# Mutating a nanobody against an Elizabethkingia NIPSNAP family protein

The site on this NIPSNAP family protein from Elizabethkingia posed a mixed chemical problem. Acidic side chains lay beside aromatic rings and the polar backbone of a strand, so a binder had to cover greasy surface without leaving nearby polar groups short of partners.

Target sequence: MVTEIIIYKLKENTEDIYWDAFIKKSLPAMKEWGINILNFGFSIENPLIFHLIRSFKSLEDRKRTLEEFYSSDEWRMGARTDIIESIESSKTTVFED

Starting nanobody (VHH): EVQLVESGGGLVQPGGSLRLSCVGSGRISLIYSMGWYRQAPGQEPEFLARITVNDNTEYADSVKGRFTISRDLAKSTVYLQMDYLKPEDTAVYYCNARLYRRGEEAWGQGTQVTVSS

Co-folded model of the target and the binder:
Amino acid sequence: MVTEIIIYKLKENTEDIYWDAFIKKSLPAMKEWGINILNFGFSIENPLIFHLIRSFKSLEDRKRTLEEFYSSDEWRMGARTDIIESIESSKTTVFED
Amino acid sequence: EVQLVESGGGLVQPGGSLRLSCVGSGRISLIYSMGWYRQAPGQEPEFLARITVNDNTEYADSVKGRFTISRDLAKSTVYLQMDYLKPEDTAVYYCNARLYRRGEEAWGQGTQVTVSS
Repeated sequence: MVTEIIIYKLKENTEDIYWDAFIKKSLPAMKEWGINILNFGFSIENPLIFHLIRSFKSLEDRKRTLEEFYSSDEWRMGARTDIIESIESSKTTVFED
Repeated sequence: EVQLVESGGGLVQPGGSLRLSCVGSGRISLIYSMGWYRQAPGQEPEFLARITVNDNTEYADSVKGRFTISRDLAKSTVYLQMDYLKPEDTAVYYCNARLYRRGEEAWGQGTQVTVSS
């Protein structure tokens, strides 16, 4: 099993737009595509820092699943613009359990 | 910035059930958890249940097994299903939200629940 931790730093004043897109579009879409979401939310200490923690069966499963999901119309025509335009920077770490 | 409105209170016989709802509005992105408290006349407020945006729940021992908290993130709504109600459950029930602004909370106006024959 592979765990992925994403940390986003959001641009100033984008947290409402980001949250709306994430909750109403990204989260349902990821669940529909069978992506296992372990946790998400803003940092209590800094609401411009957002985390998303997901798991995959393997590195190969992660690569295939994310390539398919992020090229899909559901993502591209859904949350993509609002999510990407809100993000100032991101860091991702992936590790095997 | 965050407003909470409870509904679903009322009069019910012992052994009955009620479902409370609480709808958040305003800057709902600030909410990281929502919960329920109650207060009977002459008593201190009592914590009942809390749920996070990740569906982690916490219950007071006094209601565990009888009360169930749930939520709908897209609607910014939290629910409290109350089963096997007893006269001791008679109180005003308050919705609470904890906010990402450290130390800040929002409270609803309260809804009366009365358990009586």

All structures and binding outcomes here were computed from models, not measured. Numbering is sequential along each chain, with no antibody scheme, and residues belong to the nanobody unless marked as the target's. Each mutant was built on and compared with the template, the best design up to that point.

## S29N/Y32P

In CDR1, S29 hydrogen-bonded to target D16 and lay against target W19, while Y32 touched target I44. S29N/Y32P gave a much looser predicted binder than the template and was dropped. It could not be placed reliably on the target. Losing the serine hydroxyl or constraining the loop with proline may have been responsible.

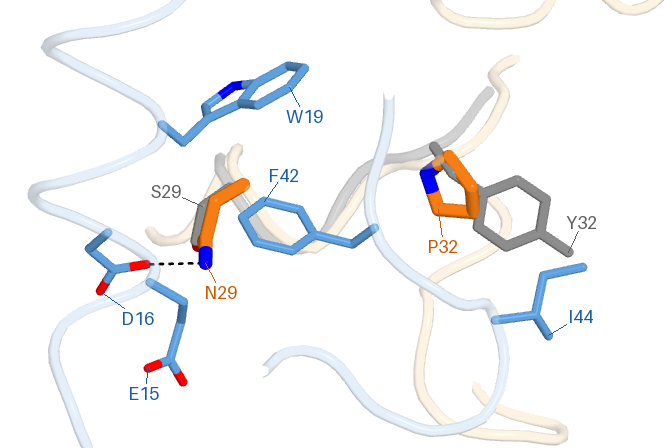
S29N/Y32P near target D16, W19 and I44, with old side chains in gray, new ones in orange and target residues in blue. Throughout, dashed lines are the polar contacts of just the one model drawn; some don't hold up in repeat predictions, and the text doesn't count them.

## S29A/Y32W/N54T

The same CDR1 positions changed along with N54 in CDR2, which hydrogen-bonded to target N39 and the backbone of target F40. The set was predicted to be highly detrimental to binding. No dependable complex emerged. Alanine lacks serine's hydroxyl, and threonine may not have reached the asparagine's partners.

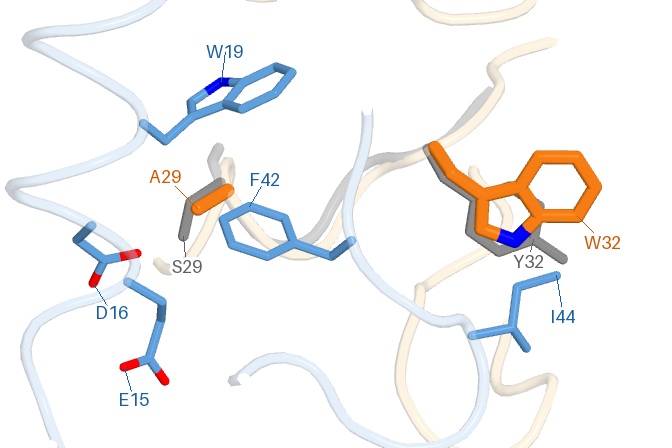
S29A/Y32W beside target D16, W19 and I44.

## R27E/V53L

R27 in CDR1 formed salt bridges with target E15 and D16, and V53 in CDR2 rested against target W19 and F40. Swapping in R27E/V53L left a far weaker predicted binder. Its placement was uncertain, but a carboxylate facing the target's acids would probably have been repelled.

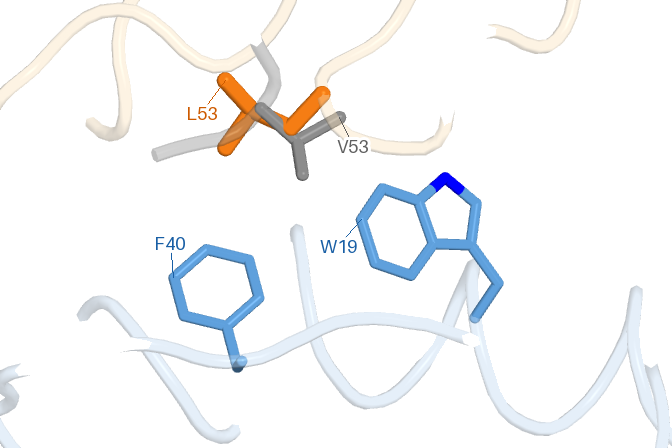
V53L beside target W19 and F40.

## I28F/Y32E/Y100M

I28 in CDR1 grazed target W19, and Y32 touched target I44. Y100 in CDR3 lay along target F42, S43 and I44, hydrogen-bonding to the F42 backbone. With I28F/Y32E/Y100M in place, the binder was predicted to underperform the template.

F28 and E32 only brushed their target neighbors, and M100 kept just the packing against target F42. V53 and N54 no longer packed against target F40, and R102 in CDR3 lost its salt bridge to target E45, suggesting a general loosening.

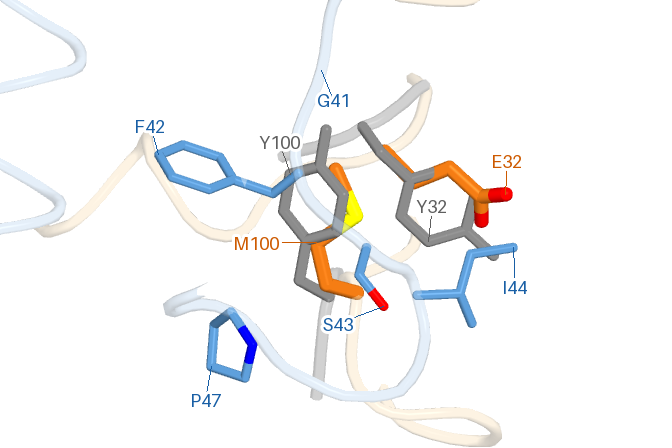
Y100M/Y32E with target F42, S43 and I44.

## N54H/Y100F/R102E

N54 and Y100 both hydrogen-bonded to the target backbone, and R102 paired with target E45. The computed outcome of N54H/Y100F/R102E was a large loss of binding. The model settled on no clear arrangement, and any of these mutations could have broken a polar contact.

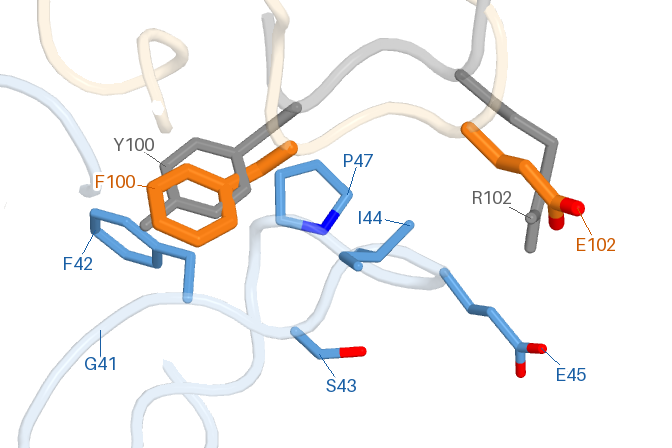
Y100F/R102E with target F42, I44 and E45.

## S29L/N54V/Y100W

S29, N54 and Y100 hydrogen-bonded to target D16, N39 and F42, respectively. For the mutant carrying S29L/N54V/Y100W, modeled association was strongly disfavored relative to the template. Its contacts could not be assigned, though leucine and valine side chains cannot replace the hydrogen bonds of serine and asparagine.

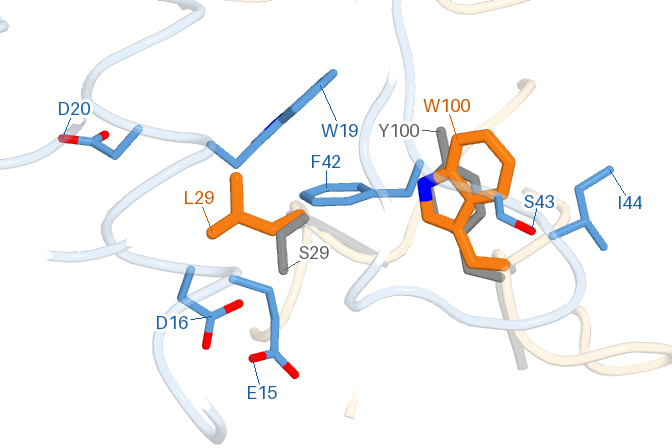
Y100W/S29L, laid onto the template's pose, near target D16, W19 and F42.

## S29K/R102D

S29 and R102 each engaged an acid, target D16 and E45 respectively. S29K/R102D produced a much looser binder in the prediction, with no trustworthy bound geometry. Aspartate may have repelled target E45, and a lysine near target D16 did not appear to compensate.

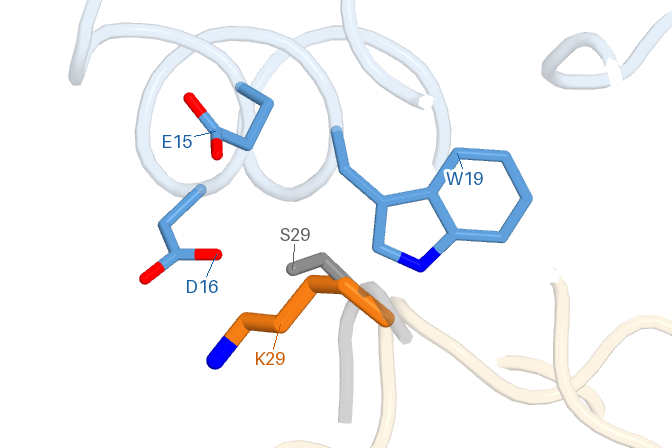
S29K beside target E15, D16 and W19.

## S29P/Y32R/E58D

S29 sat against target D16 and W19, Y32 met target I44, and E58 in CDR2 had no lasting target contact. S29P/Y32R/E58D was predicted to be detrimental to binding. R32 still reached target I44, while P29 touched target E15, D16, W19 and F42 without the hydrogen bond. Broader contact may have been a poor trade for that bond.

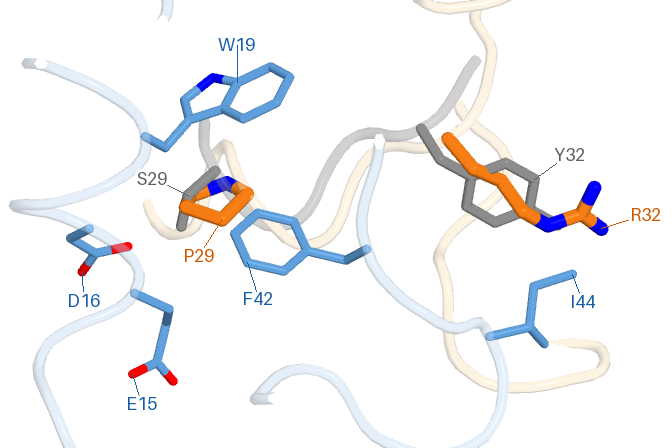
S29P/Y32R with target D16, W19, F42 and I44.

## I28P/S29R/V53L

I28, S29 and V53 all bordered target W19, with S29 also bonded to target D16. Swapping in I28P/S29R/V53L left a weaker predicted binder. R29 gained a salt bridge to target D16 and wider packing, but R27 lost its bridge to target E15, perhaps through competition between the arginines. P28 made no stable contact, and L53 kept target W19 but lost target F40.

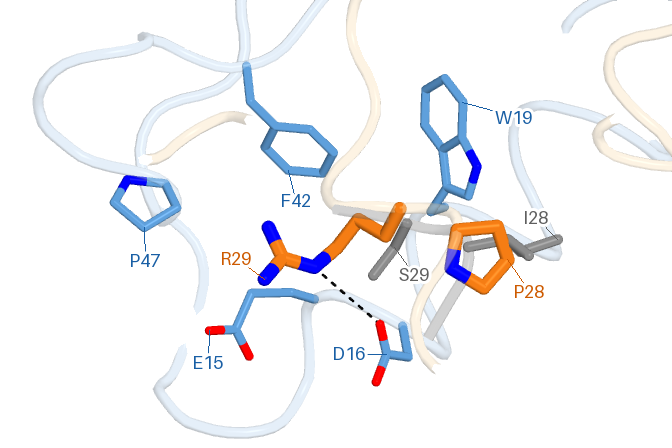
S29R/I28P near target E15, D16 and W19.

## L30Y/Y32P/N54T

L30 in CDR1 had no regular partner, Y32 touched target I44, and N54 held target N39 and F40. With L30Y/Y32P/N54T, predicted binding fell far below the template's. No reliable complex was found, as in the earlier mutants containing Y32P or N54T. Loop strain and lost hydrogen bonds were both plausible causes.

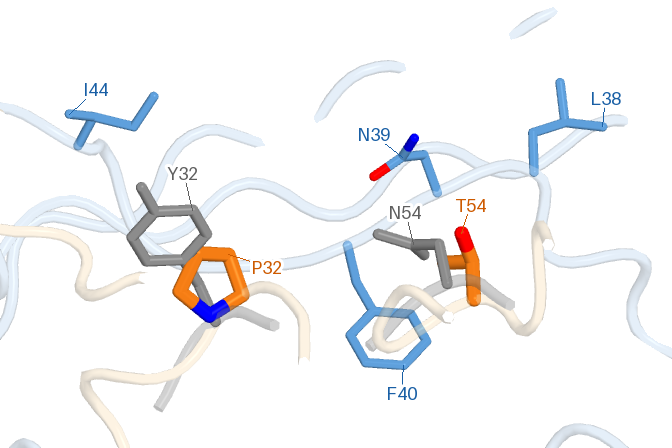
N54T/Y32P with target N39, F40 and I44.

## I28Y/Y100A

I28 only skimmed target W19, whereas Y100 spanned target F42 to I44. The predicted outcome of I28Y/Y100A was a gain in binding, and this mutant became the template.

Y28 settled against target W19 and hydrogen-bonded to target D20. A100 touched only target I44, giving up the backbone hydrogen bond. The new contacts at position 28 may have outweighed that loss, or tyrosine may have been an imperfect fit at 100.

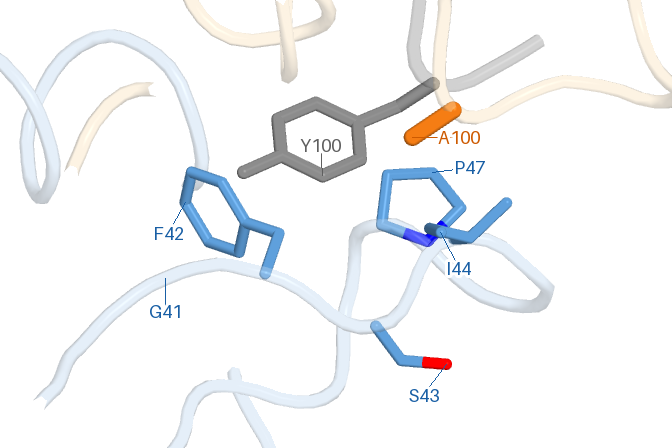
Y100A beside target F42, S43 and I44.

## Y28P/R98E/A100W

Y28 engaged target W19 and D20, A100 touched target I44, and R98 in CDR3 lacked a consistent partner. For Y28P/R98E/A100W, computed association was favored over the template, and all three mutations were carried forward.

W100 lay against target W19, G41 and F42, while P28 only grazed that W19. Packing was lost between R27 and target D16, L30 and target P47, and Y32 and target I44. Covering the aromatic patch with an indole plausibly repaid these losses. W100 had also appeared in the much poorer S29L/N54V/Y100W, so any benefit seemed to depend on the surrounding residues.

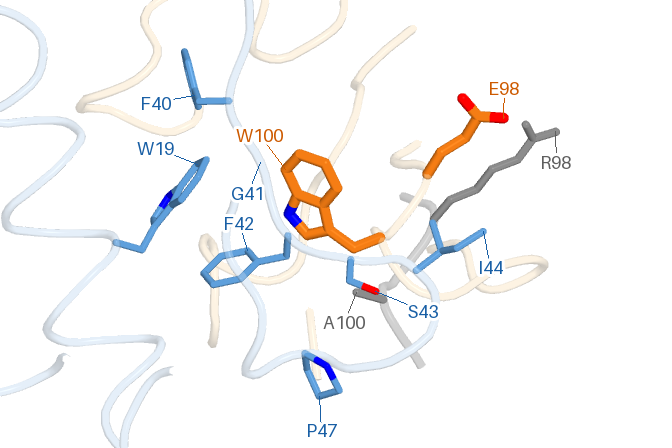
A100W/R98E with target W19, G41 and F42.

## R27E/S29V/N54W

R27 and S29 held the target's acidic helix, and N54 bonded to its strand. R27E/S29V/N54W gave a far looser predicted binder than the template. It had no well-defined position, probably because polar anchors in both loops were removed together.

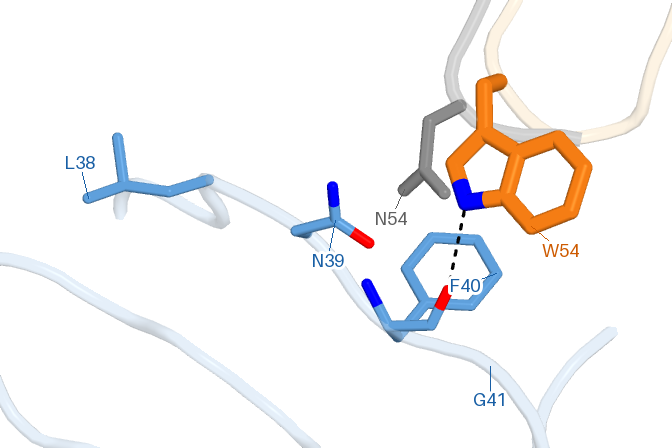
N54W beside target L38, N39 and F40.

## R27K/R102S

R27 bridged target E15 and D16, while R102 by now only brushed target I44. R27K/R102S was predicted to be very detrimental to binding. K27 touched target D16 but formed no salt bridge, S102 stayed marginal, and W100 exchanged target W19 for target I44. Positive charge alone seemed insufficient at 27, where arginine's broad guanidinium could span neighboring acids.

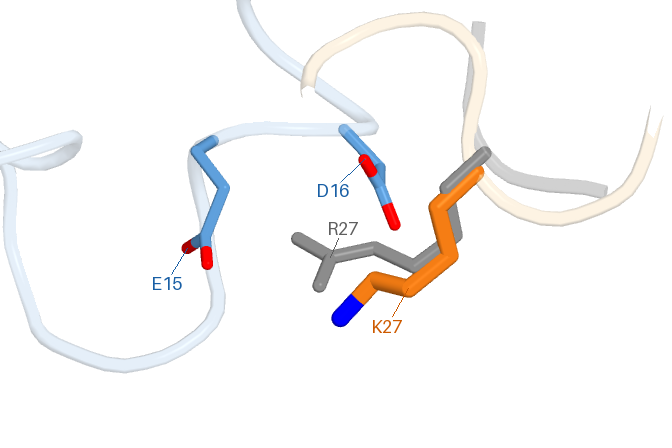
R27K with target E15 and D16.

## R27V/S29W/N54D

R27 and S29 shared target D16, and N54 bonded to target N39 and F40. Swapping in R27V/S29W/N54D left a much weaker binder in the model. Its contacts remained unresolved. Valine offers no charge and aspartate lacks asparagine's donor group, either of which could have mattered.

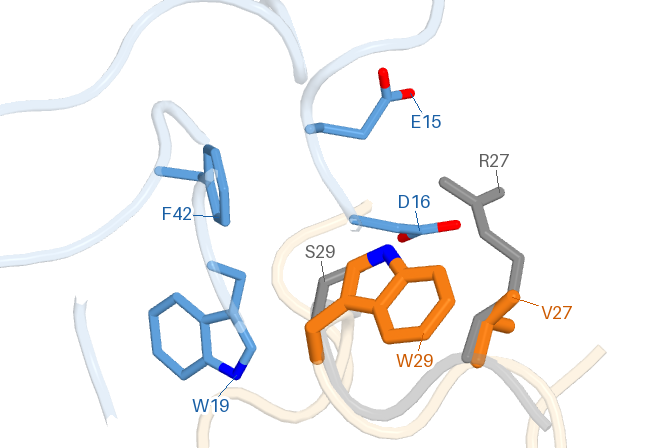
S29W/R27V, laid onto the template's pose, near target E15, D16 and W19.

## R27Y/V53I/W100M

R27 paired with the target's acids, while V53 and W100 both contacted target W19. With R27Y/V53I/W100M in place, the binder was predicted to underperform the template by a wide margin. No convincing complex formed, possibly because both the salt bridges and the indole's flat surface were gone.

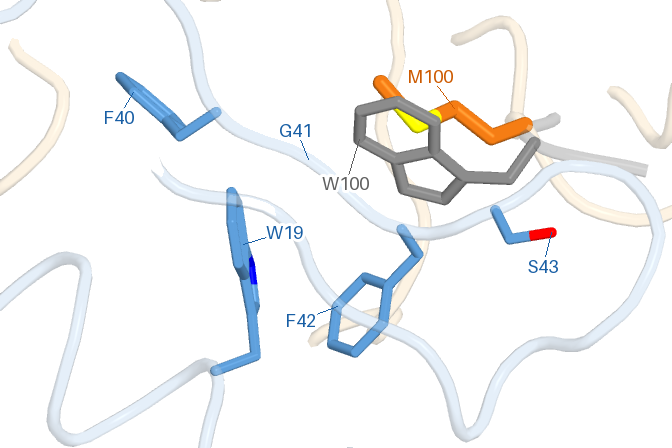
W100M beside target W19, G41 and F42.

## R27W/N54L/R101N

R27 bound target E15 and D16, N54 bound target N39 and F40, and R101 in CDR3 skimmed target I44. The modeled outcome of R27W/N54L/R101N was a large loss of binding. Placement was again uncertain, and hydrophobic side chains at 27 and 54 probably suited those polar partners poorly.

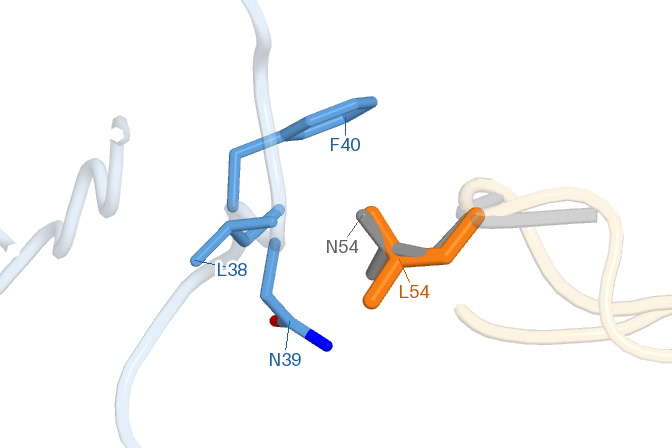
N54L, laid onto the template's pose, beside target L38, N39 and F40.

## P28T/E98L/W100Y

P28 grazed target W19, E98 had no stable contact, and W100 covered target W19, G41 and F42. For P28T/E98L/W100Y, predicted association was strongly disfavored relative to the template.

Y100 recovered its original contacts, including the bond to the target F42 backbone, and Y32 returned to target I44. Neither T28 nor L98 engaged the target. Without a ring at 28 or 100 resting on it, target W19 may have been too poorly covered.

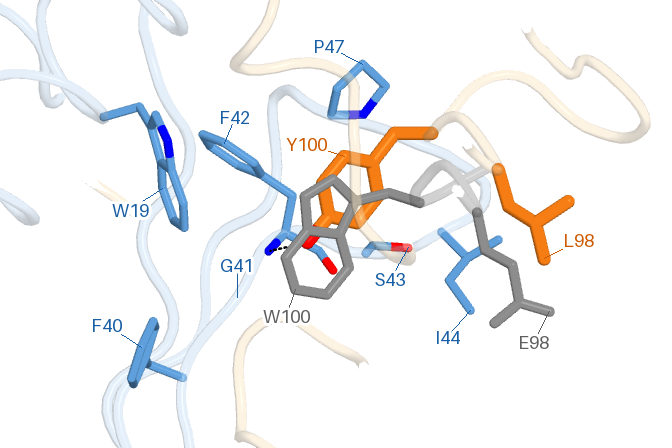
W100Y/E98L with target W19, F42, S43 and I44.

## Y32N/T57I/L99F

In this template, Y32 in CDR1, T57 in CDR2 and L99 in CDR3 made no persistent contact with the target. Y32N/T57I/L99F gave a tighter predicted binder and became the template. The new residues made no such contact either, so the contacts did not explain the gain.

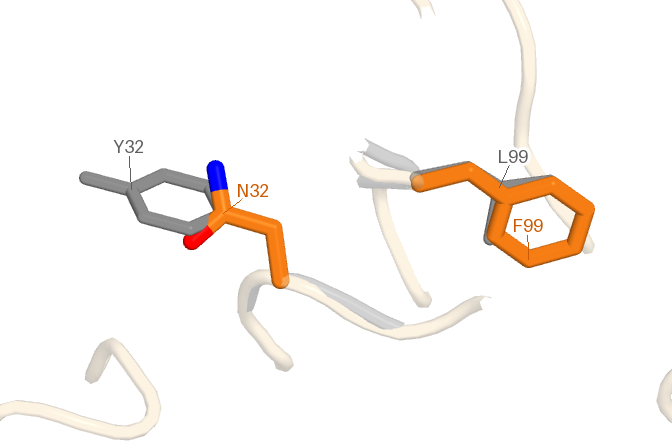
Y32N/L99F, with no target residue close enough to be drawn.

## I28P/Y32N/T57I/R98E/L99F/Y100W

The best design overall carried these mutations relative to the start. It was predicted to bind far better than the starting nanobody, and its interface was modeled with confidence.

Final sequence: EVQLVESGGGLVQPGGSLRLSCVGSGRPSLINSMGWYRQAPGQEPEFLARITVNDNIEYADSVKGRFTISRDLAKSTVYLQMDYLKPEDTAVYYCNAEFWRRGEEAWGQGTQVTVSS

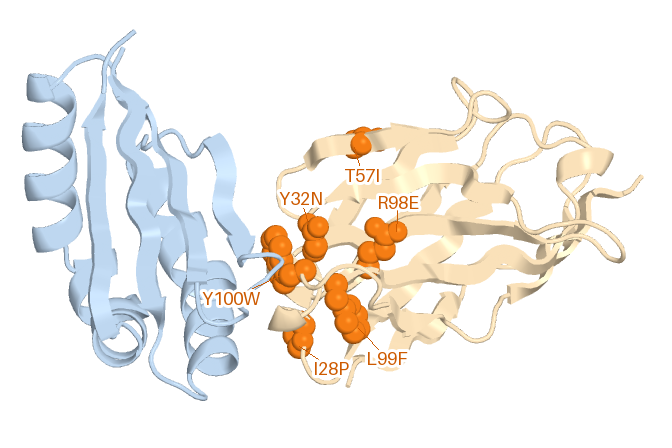
The whole final complex, with the target in pale blue, the nanobody in pale orange and side chains that differ from the start as orange spheres.

The predictions favored an aromatic contact flanked by precise polar anchors. Arginine at 27 paired with target E15 and D16, serine at 29 hydrogen-bonded to target D16, and asparagine at 54 bonded to target N39 and the F40 backbone. Between them, valine at 53 fitted against target W19 and F40, and tryptophan at 100 covered target W19, G41 and F42. Framework L73 added a hydrophobic contact with target I23, while packing against target I44 appeared dispensable.

Every mutant that replaced R27, S29, V53 or N54 was predicted to bind worse, even with lysine at 27 or a slightly larger aliphatic residue at 53. Because mutations always came in groups, these individual roles remained inferences. On that evidence, the predictions favored keeping those residues, placing a large ring against target W19, and avoiding acidic or hydrophobic replacements for the polar anchors.